The binder covered a mostly helical surface of the regulatory protein TetR from Acidobacteriota, running from a hydrophobic stretch near the N terminus across an acidic patch to helices bearing both charged and nonpolar side chains. All structures and binding outcomes described here were computed, with a model rating each interface, and none was measured.

Target sequence: MTLGADSCSLILVMARLKSSEKRDAILQAAVGEIAEAGLGAATAKIARRADVAAGTLFTYFVNKDELLNELYLELKGEVYSRVNESFPHKGSLERRVKHIWVSYLGWAVEYPLKRKVSVQLNVSDVITAATRSRAAEARGLIDRTLRELGERESLRELPSGFAVAMMSSLQDAVMEFIAKKPKQQEMLTERAFEVFWRAVR

Starting binder sequence: SNLSEEEKDRILFRVAEELQRIIEPLVSSQGEFFVEFAARYAARRLVKKYLPGSENMTDKEFFRYLERIARFFEPQ

Computed backbone of the complex, before any changes:
């Protein structure tokens, strides 16, 4: 069985994807080590967790700073891929914002160590402006939706990014309660979004 | 209860079909690194969705399935 794809780009994407196993293993090991030890986690421990020699790690990442910058992009790519999937392009602002809310929370609950590492990387000077710009290129749906949200009367006089900060803080609280009672995840996700939406509508 | 390799290939072909629909629009509109991340994310989710017994697959198992999925895109 074969697909009738005539896109050379898709063929190349799939070829690179199937050969990315060691690079991915190193990045996932970095998540584990950084979640335990912070951004100072030793590359030797990362290599050991990934079951690769230390020299092999450096064939994929020239140094630790490059590893951390690539990890930042990896984690952003995961979130943006989840948000982009089934995005309600023609939906109301509320539907689009809710989709972003549910997508991010779902990712964070499913991968709590990735969430923990992402928070550290977001505020670190080790992540270069060039890397942040590359991540921003994929963030268009999120940026447009949140810009539209920030134009609402309730938010007009507040600093840029205030709605995002509110959303992030409320989601941190929600994740704490979900961790205690995982079966309540759907209810908490829905009810907390309603609280958020009443505050910003 | 055990799936034959042929049955697995039929399921993985369905994964490949849906993966193609998700990724093809991104190839023309997004940077190469993001398309690769999106493809890996979607493939893992679709394998877990359609292939019985894959809910707790290891990364090694995932990359073995990914190799089989990738073959469906190769020219004959």
């Amino acid at each position: 069985m074969t697909l009738g794809a005539d896109s050379c780009s898709l063929i190349l994407v799939m070829a690179r994807l199937k050969s990315s196993e060691k690079r991915d293993a190193i990045l996932q090991a970095a998540v584990g080590e950084i979640a335990e030890a912070g951004l100072g986690a030793a590359t030797a421990k990362i290599a050991r967790r990934a079951d690769v020699a230390a020299g092999t790690l450096f064939t994929y990442f020239v140094n630790k700073d490059e590893l951390l910058n690539e990890l930042y992009l990896e984690l952003k790519g995961e979130v943006y891929s989840r948000v982009n999937e089934s995005f309600p392009h023609k939906g109301s602002l509320e539907r689009r914002v809710k989709h972003i809310w549910v997508s991010y929370l779902g990712w964070a609950v499913e991968y709590p160590l990735k969430r923990k590492v992402s928070v550290q990387l977001n505020v670190s000077d080790v992540i270069t402006a060039a890397t942040r710009s590359r991540a921003a290129e994929a963030r268009g749906l999120i940026d447009r939706t949140l810009r539209e949200l920030g134009e609402r009367e309730s938010l007009r006089e507040l600093p840029s990014g205030f709605a995002v900060a509110m959303m992030s803080s409320l989601q941190d609280a929600v994740m704490e309660f979900i961790a205690k009672k995982p079966k309540q995840q759907e209810m908490l996700t829905e009810r907390a979004f309603e609280v958020f939406w009443r505050a910003v509508r | 209860s055990n799936l034959s390799e042929e049955e697995k290939d039929r399921i993985l072909f369905r994964v490949a079909e849906e993966l193609q629909r998700i990724i093809e629009p991104l190839v023309s509109s997004q940077g190469e690194f993001f398309v690769e991340f999106a493809a890996r994310y979607a493939a893992r989710r679709l394998v877990k969705k359609y292939l019985p017994g894959s809910e707790n697959m290891t990364d090694k198992e995932f990359f073995r399935y990914l190799e089989r999925i990738a073959r469906f895109f190769e020219p004959q």

The binder had 76 residues and three helices. Its first and third helices lay against the target's hydrophobic Leu3, Leu10 and Met14, while its second formed salt bridges with the target's Arg16, Asp24, Glu74 and Glu85. Each variant was made from the best design so far and compared with it, and substitutions were carried forward only when the prediction improved.

## Variant 1: position 59

With p.Asp59Asn, in the third helix, predicted binding was essentially unchanged. Asp59 had placed a negative charge near the target's Asp24, whereas the neutral asparagine formed a hydrogen bond with that residue. Although this looked chemically favorable, the starting design remained the best so far.

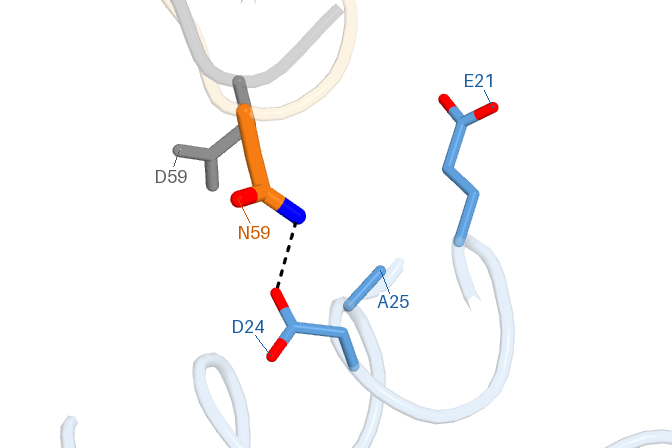
The p.Asp59Asn site, with the old side chain in gray, the new one in orange, and target residues Glu21, Asp24 and Ala25 in blue. The close-ups each come from a single predicted structure, whose polar contacts are dashed; the discussion ignores those that don't recur across predictions.

## Variant 2: positions 42 and 63

The pair p.Ala42Gln and p.Phe63Tyr was predicted to bind better, and both were kept. In the third helix, Phe63 had rested against the target's Ser20, Glu21 and Asp24. Tyrosine retained the last two contacts and added a hydrogen bond to Asp24. Position 42, in the second helix, made no consistent target contact before or after. Because the substitutions arrived together, neither could be given the credit.

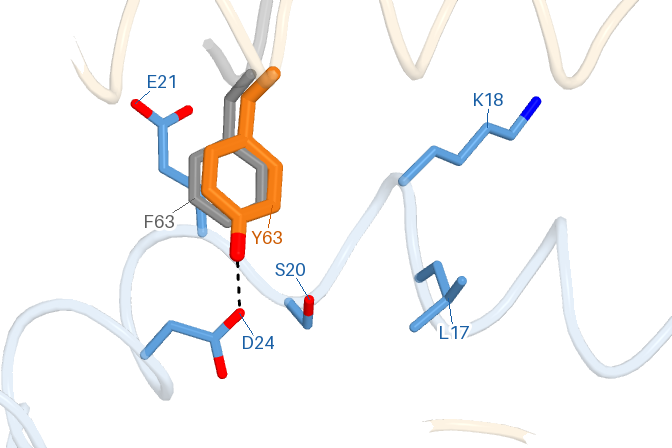
The p.Phe63Tyr substitution beside target residues Ser20, Glu21 and Asp24.

## Variant 3: positions 66 and 69

Combining p.Leu66Pro and p.Ile69Tyr made predicted binding far weaker. Leu66 had lain against the target's Leu17, and Ile69 had grazed its Met14, but the variant could not be placed reliably on the target. Proline lacks a backbone amide hydrogen and may have disrupted the third helix, although the bulky tyrosine could also have contributed.

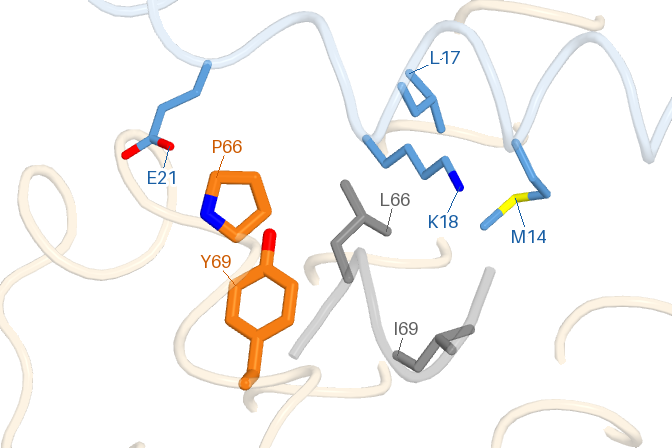
The p.Leu66Pro and p.Ile69Tyr variant laid onto the earlier design's pose, near target residues Met14 and Leu17.

## Variant 4: position 33

The modelled interface was about as good with p.Phe33Trp as without it, so phenylalanine stayed. From the second helix, Phe33 had contacted the target's Leu73, Arg134 and Ala138. The larger tryptophan also reached target Gly77 and Tyr80 and hydrogen bonded to the Arg134 backbone. Elsewhere, the binder's Gln20 and Glu24 lost hydrogen bonds to the target, which may have offset these gains.

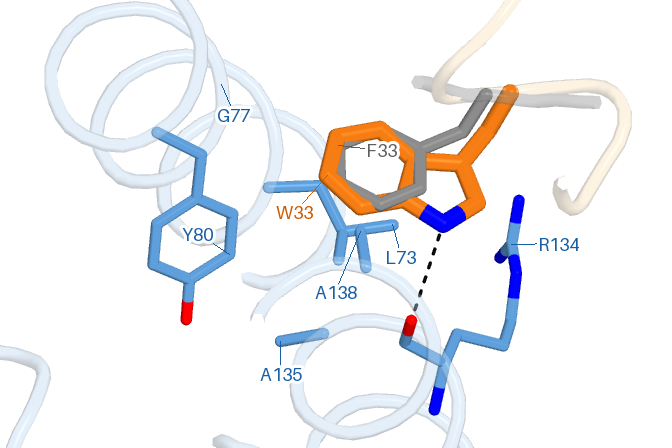
The p.Phe33Trp substitution among target residues Leu73, Tyr80, Arg134 and Ala138.

## Variant 5: position 16

By the model, p.Ala16Ile made the design much less likely to bind. Ala16, in the first helix, had only brushed the target's Met1, and the variant had no dependable bound arrangement. So marginal a contact did not explain the result. Isoleucine, which branches close to the backbone, may have disturbed the binder's own packing.

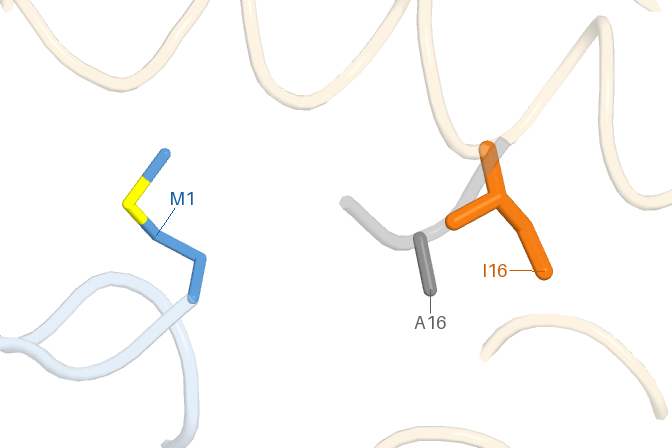
The p.Ala16Ile substitution near target Met1.

## Variant 6: position 37

Predicted binding was stronger with p.Phe37Arg, which was carried forward. Phe37, in the second helix, had sat against the target's Glu74 and Gly77. Arginine preserved these contacts, reached target Leu73, and formed salt bridges with target Glu70 and Glu74. Its long aliphatic stem could pack where the ring had, while its positive tip complemented the acids, apparently outweighing the nearness of the target's Arg23.

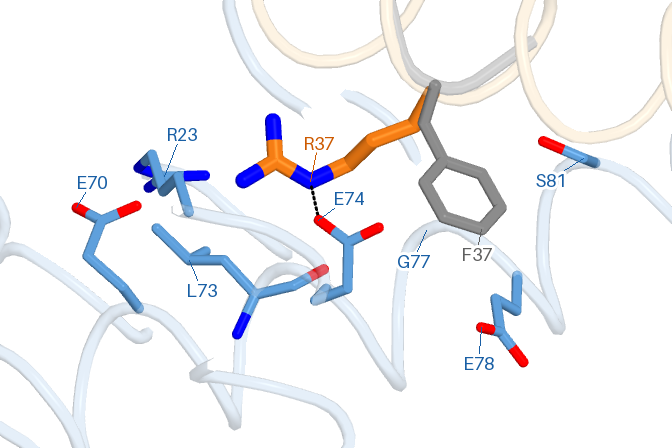
The p.Phe37Arg site with target residues Arg23, Glu70, Leu73 and Glu74.

## Variant 7: position 16

The modelled interface deteriorated with p.Ala16Trp. Alanine had by now made only a glancing contact with target Leu3. Tryptophan reached target Leu10, but the binder's Phe13 lost its contacts with the target's first three residues. Both replacements suggested that this position suited a small side chain. Size was not the whole explanation, however, since isoleucine had caused the larger setback.

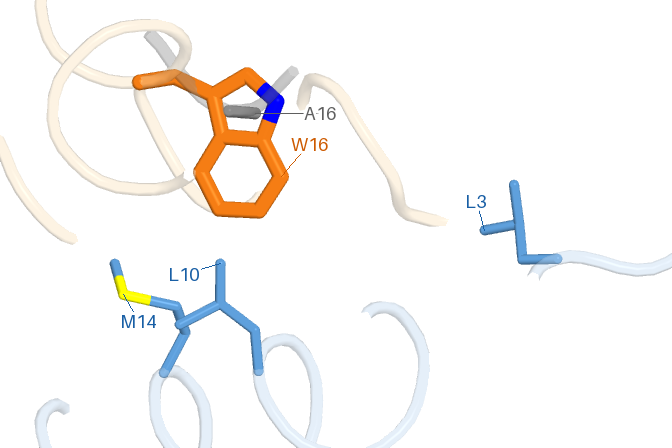
The p.Ala16Trp substitution facing target residues Leu3, Leu10 and Met14.

## Variant 8: positions 36 and 73

Together, p.Glu36Asp and p.Phe73Leu made little difference to predicted binding, and neither was kept. The shorter Asp36, in the second helix, maintained a salt bridge to target Arg16 but lost contact with target Leu17. In the third helix, the binder's new Leu73 touched the target's Leu3, Leu10 and Met14 just as phenylalanine had, suggesting that this hydrophobic patch did not require an aromatic ring there.

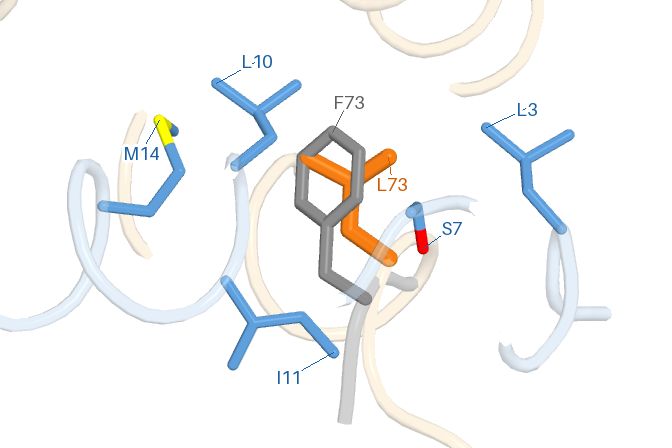
The p.Phe73Leu substitution among target residues Leu3, Leu10 and Met14.

## Variant 9: position 33

When p.Phe33Trp was made in the design containing Arg37, the modelled interface improved, and tryptophan was retained. Here Phe33 had contacted only the target's Leu73. Tryptophan added target Arg134, Ala135 and Ala138, and again formed a hydrogen bond to the Arg134 backbone, which a phenyl ring cannot donate.

Compared with variant 4, phenylalanine had started with fewer contacts, and the hydrogen bonds from binder Gln20 and Glu24 were already gone. The same substitution therefore probably had more to offer and less to disturb.

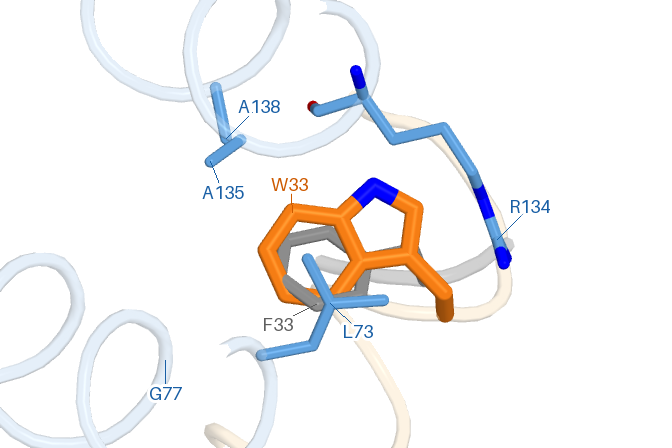
The p.Phe33Trp site with target residues Leu73, Arg134, Ala135 and Ala138.

## Variant 10: position 63

The p.Tyr63Arg variant was predicted to bind far worse. Tyrosine had lain against the target's Glu21 and Asp24. Arginine kept the Glu21 contact, formed a salt bridge with Asp24, and hydrogen bonded to the backbone of target Leu17 and Lys18. Meanwhile, the binder's Arg44 lost its own bridge to Asp24. Competition for that acid and loss of the ring may both have mattered, though the contacts did not readily explain so large a decline.

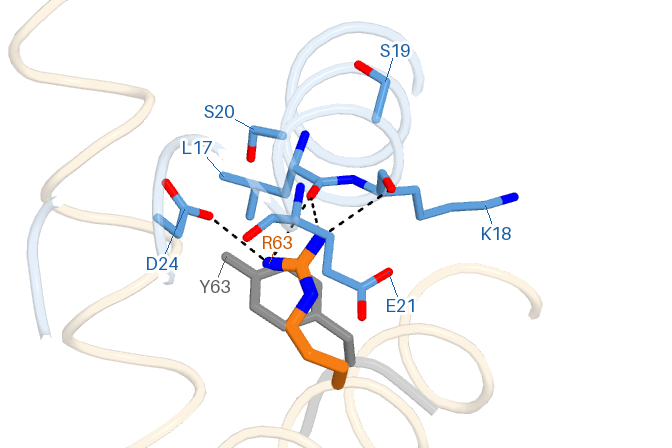
The p.Tyr63Arg substitution beside target residues Leu17, Lys18, Glu21 and Asp24.

## Variant 11: position 63

Restoring the original residue with p.Tyr63Phe left predicted binding about the same, and tyrosine stayed. Phenylalanine gave up the hydrogen bond to target Asp24 but covered target Ser20, Glu21 and Asp24. The ring thus seemed more important than the hydroxyl. This also hinted that the binder's Gln42 had contributed in variant 2, although the background had since changed.

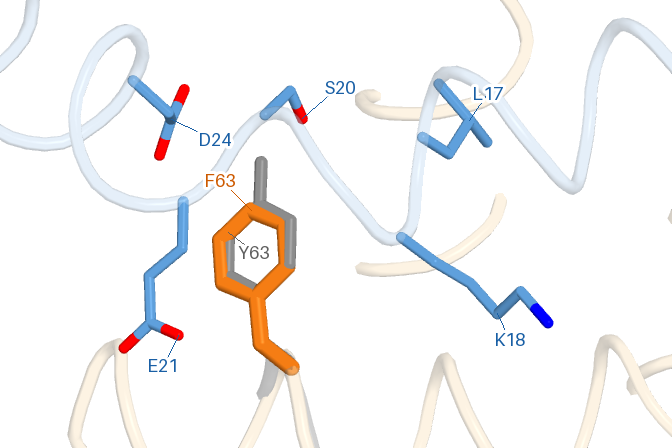
The p.Tyr63Phe site with target residues Ser20, Glu21 and Asp24.

## Variant 12: position 63

With p.Tyr63Asp, the modelled interface deteriorated sharply. Aspartate lost tyrosine's contacts with target Asp24 and brought a negative charge against target Glu21. The binder's Arg40 also lost its salt bridge to target Glu74. Repulsion was a plausible contributor, but the poor predictions for both charges pointed to the missing aromatic ring as a shared cause.

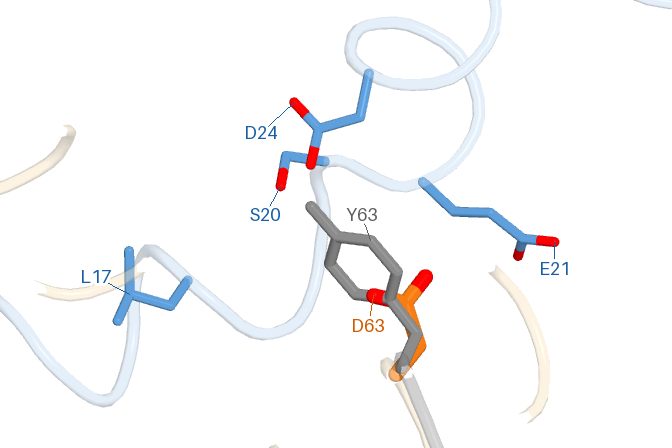
The p.Tyr63Asp substitution near target residues Glu21 and Asp24.

## Variant 13: position 36

By the model, the p.Glu36Thr variant was about as likely to bind as the best design so far, and it was set aside. Glu36 had only skimmed the target's Arg16, Leu17 and Ser20 in this background. Threonine settled against Leu17, while the binder's Tyr63 lost its packing against target Asp24. Together with variant 8, this suggested a tolerant position.

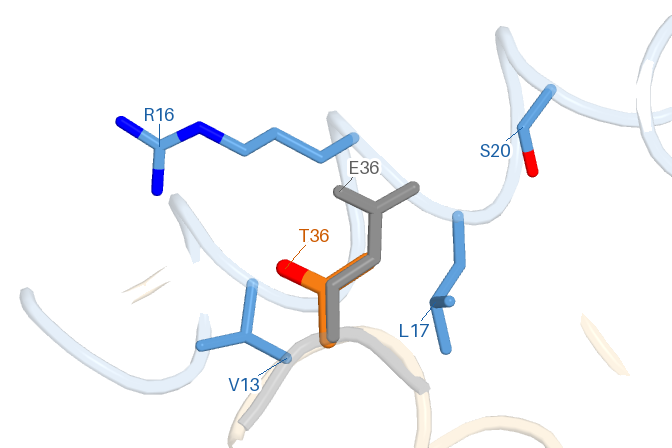
The p.Glu36Thr site with target residues Val13, Arg16, Leu17 and Ser20.

## Variant 14: position 60

Predicted binding held steady with p.Lys60Arg, in the third helix, so lysine remained. Both side chains were positively charged, and each made only faint contact with the target's Glu21. The exchange created no new salt bridge.

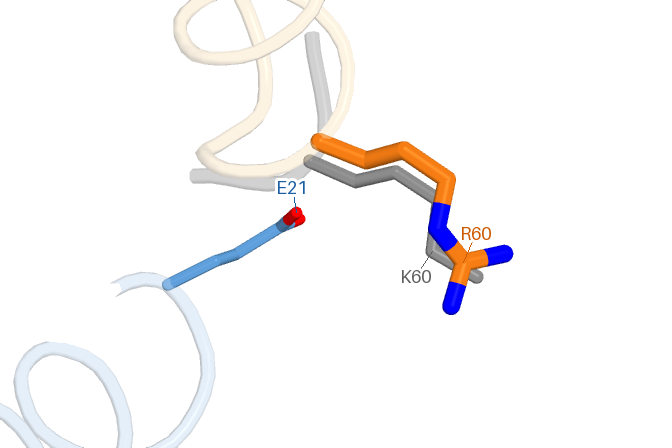
The p.Lys60Arg substitution near target Glu21.

## Variant 15: positions 39 and 48

Two substitutions in the second helix, p.Ala39Trp and p.Lys48Val, gave weaker predicted binding. Ala39 had lightly touched the target's Val13 and Leu17. Tryptophan pressed against Val13, while Val48 lost lysine's slight contact with target Tyr111. The binder's Leu19, Glu24 and Val35 also lost contacts with target Met14, Leu10 and Val13, respectively. Crowding by tryptophan would fit this pattern, but neither substitution was tested alone.

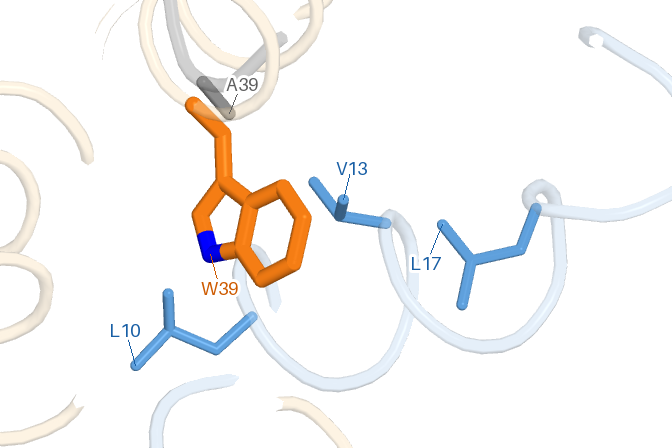
The p.Ala39Trp substitution facing target residues Leu10, Val13 and Leu17.

## Variant 16: position 59

Made in the best design so far, p.Asp59Asn was predicted to bind better and was kept. Aspartate had grazed the target's Glu21 and Gln28, and asparagine made similarly slight contacts with its Glu21, Asp24 and Ala25. Farther away, binder Phe34 gained a contact with target Asn84. Removing a negative charge beside an acidic patch may have helped, but the contacts did not explain why the same substitution had been neutral in variant 1.

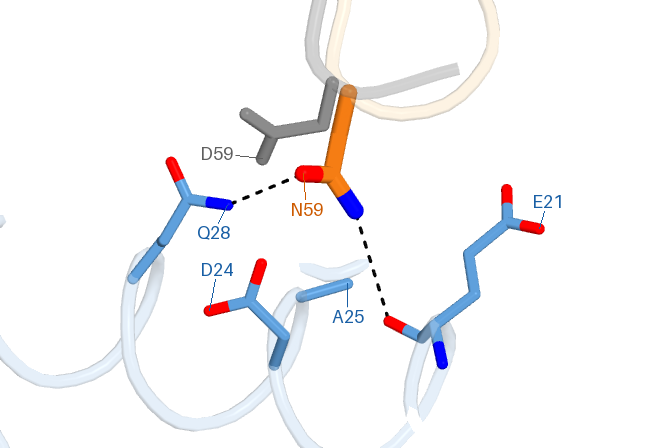
The p.Asp59Asn site with target residues Glu21, Asp24, Ala25 and Gln28.

## What the predictions favored

The best design overall was variant 16, which carried p.Phe33Trp, p.Phe37Arg, p.Ala42Gln, p.Asp59Asn and p.Phe63Tyr. It had a confidently modelled interface and was predicted to bind far better than the starting design.

Final binder sequence: SNLSEEEKDRILFRVAEELQRIIEPLVSSQGEWFVERAARYQARRLVKKYLPGSENMTNKEFYRYLERIARFFEPQ

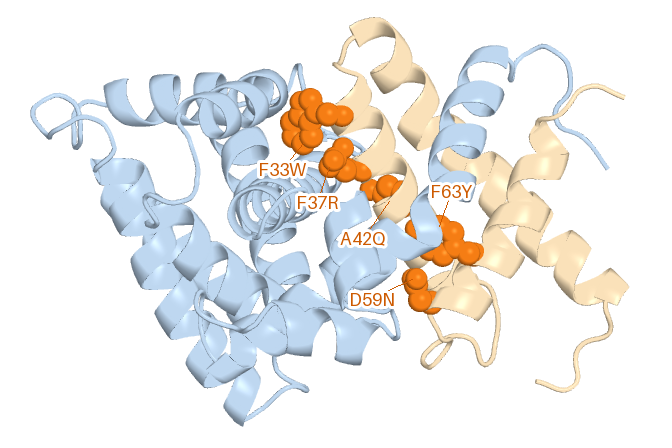
The final complex, with the target in pale blue, the binder in pale orange, and side chains that differ from the start as orange spheres.

Along the binder's second helix, the predictions favored tryptophan at 33, combining broad packing with a hydrogen bond to the target backbone, once arginine at 37 was paired with target Glu70 and Glu74. In the final model, binder Arg40, Arg44 and Arg45 formed further salt bridges, Phe34 and Tyr41 supplied aromatic packing, and Gln42 hydrogen bonded to target Ser81 and Glu85.

Opposite the target's Glu21 and Asp24, they favored an aromatic ring at binder position 63 and, in the final background, neutral asparagine at 59. Hydrophobic binder residues at 13, 19, 23, 66 and 73 covered the target's N-terminal stretch, while positions 36 and 60 tolerated the modest changes tried.

The predictions argued against a charged residue at binder position 63 and against enlarging Ala16. With less certainty, because each came with a second substitution, they also disfavored proline at 66 and tryptophan at 39.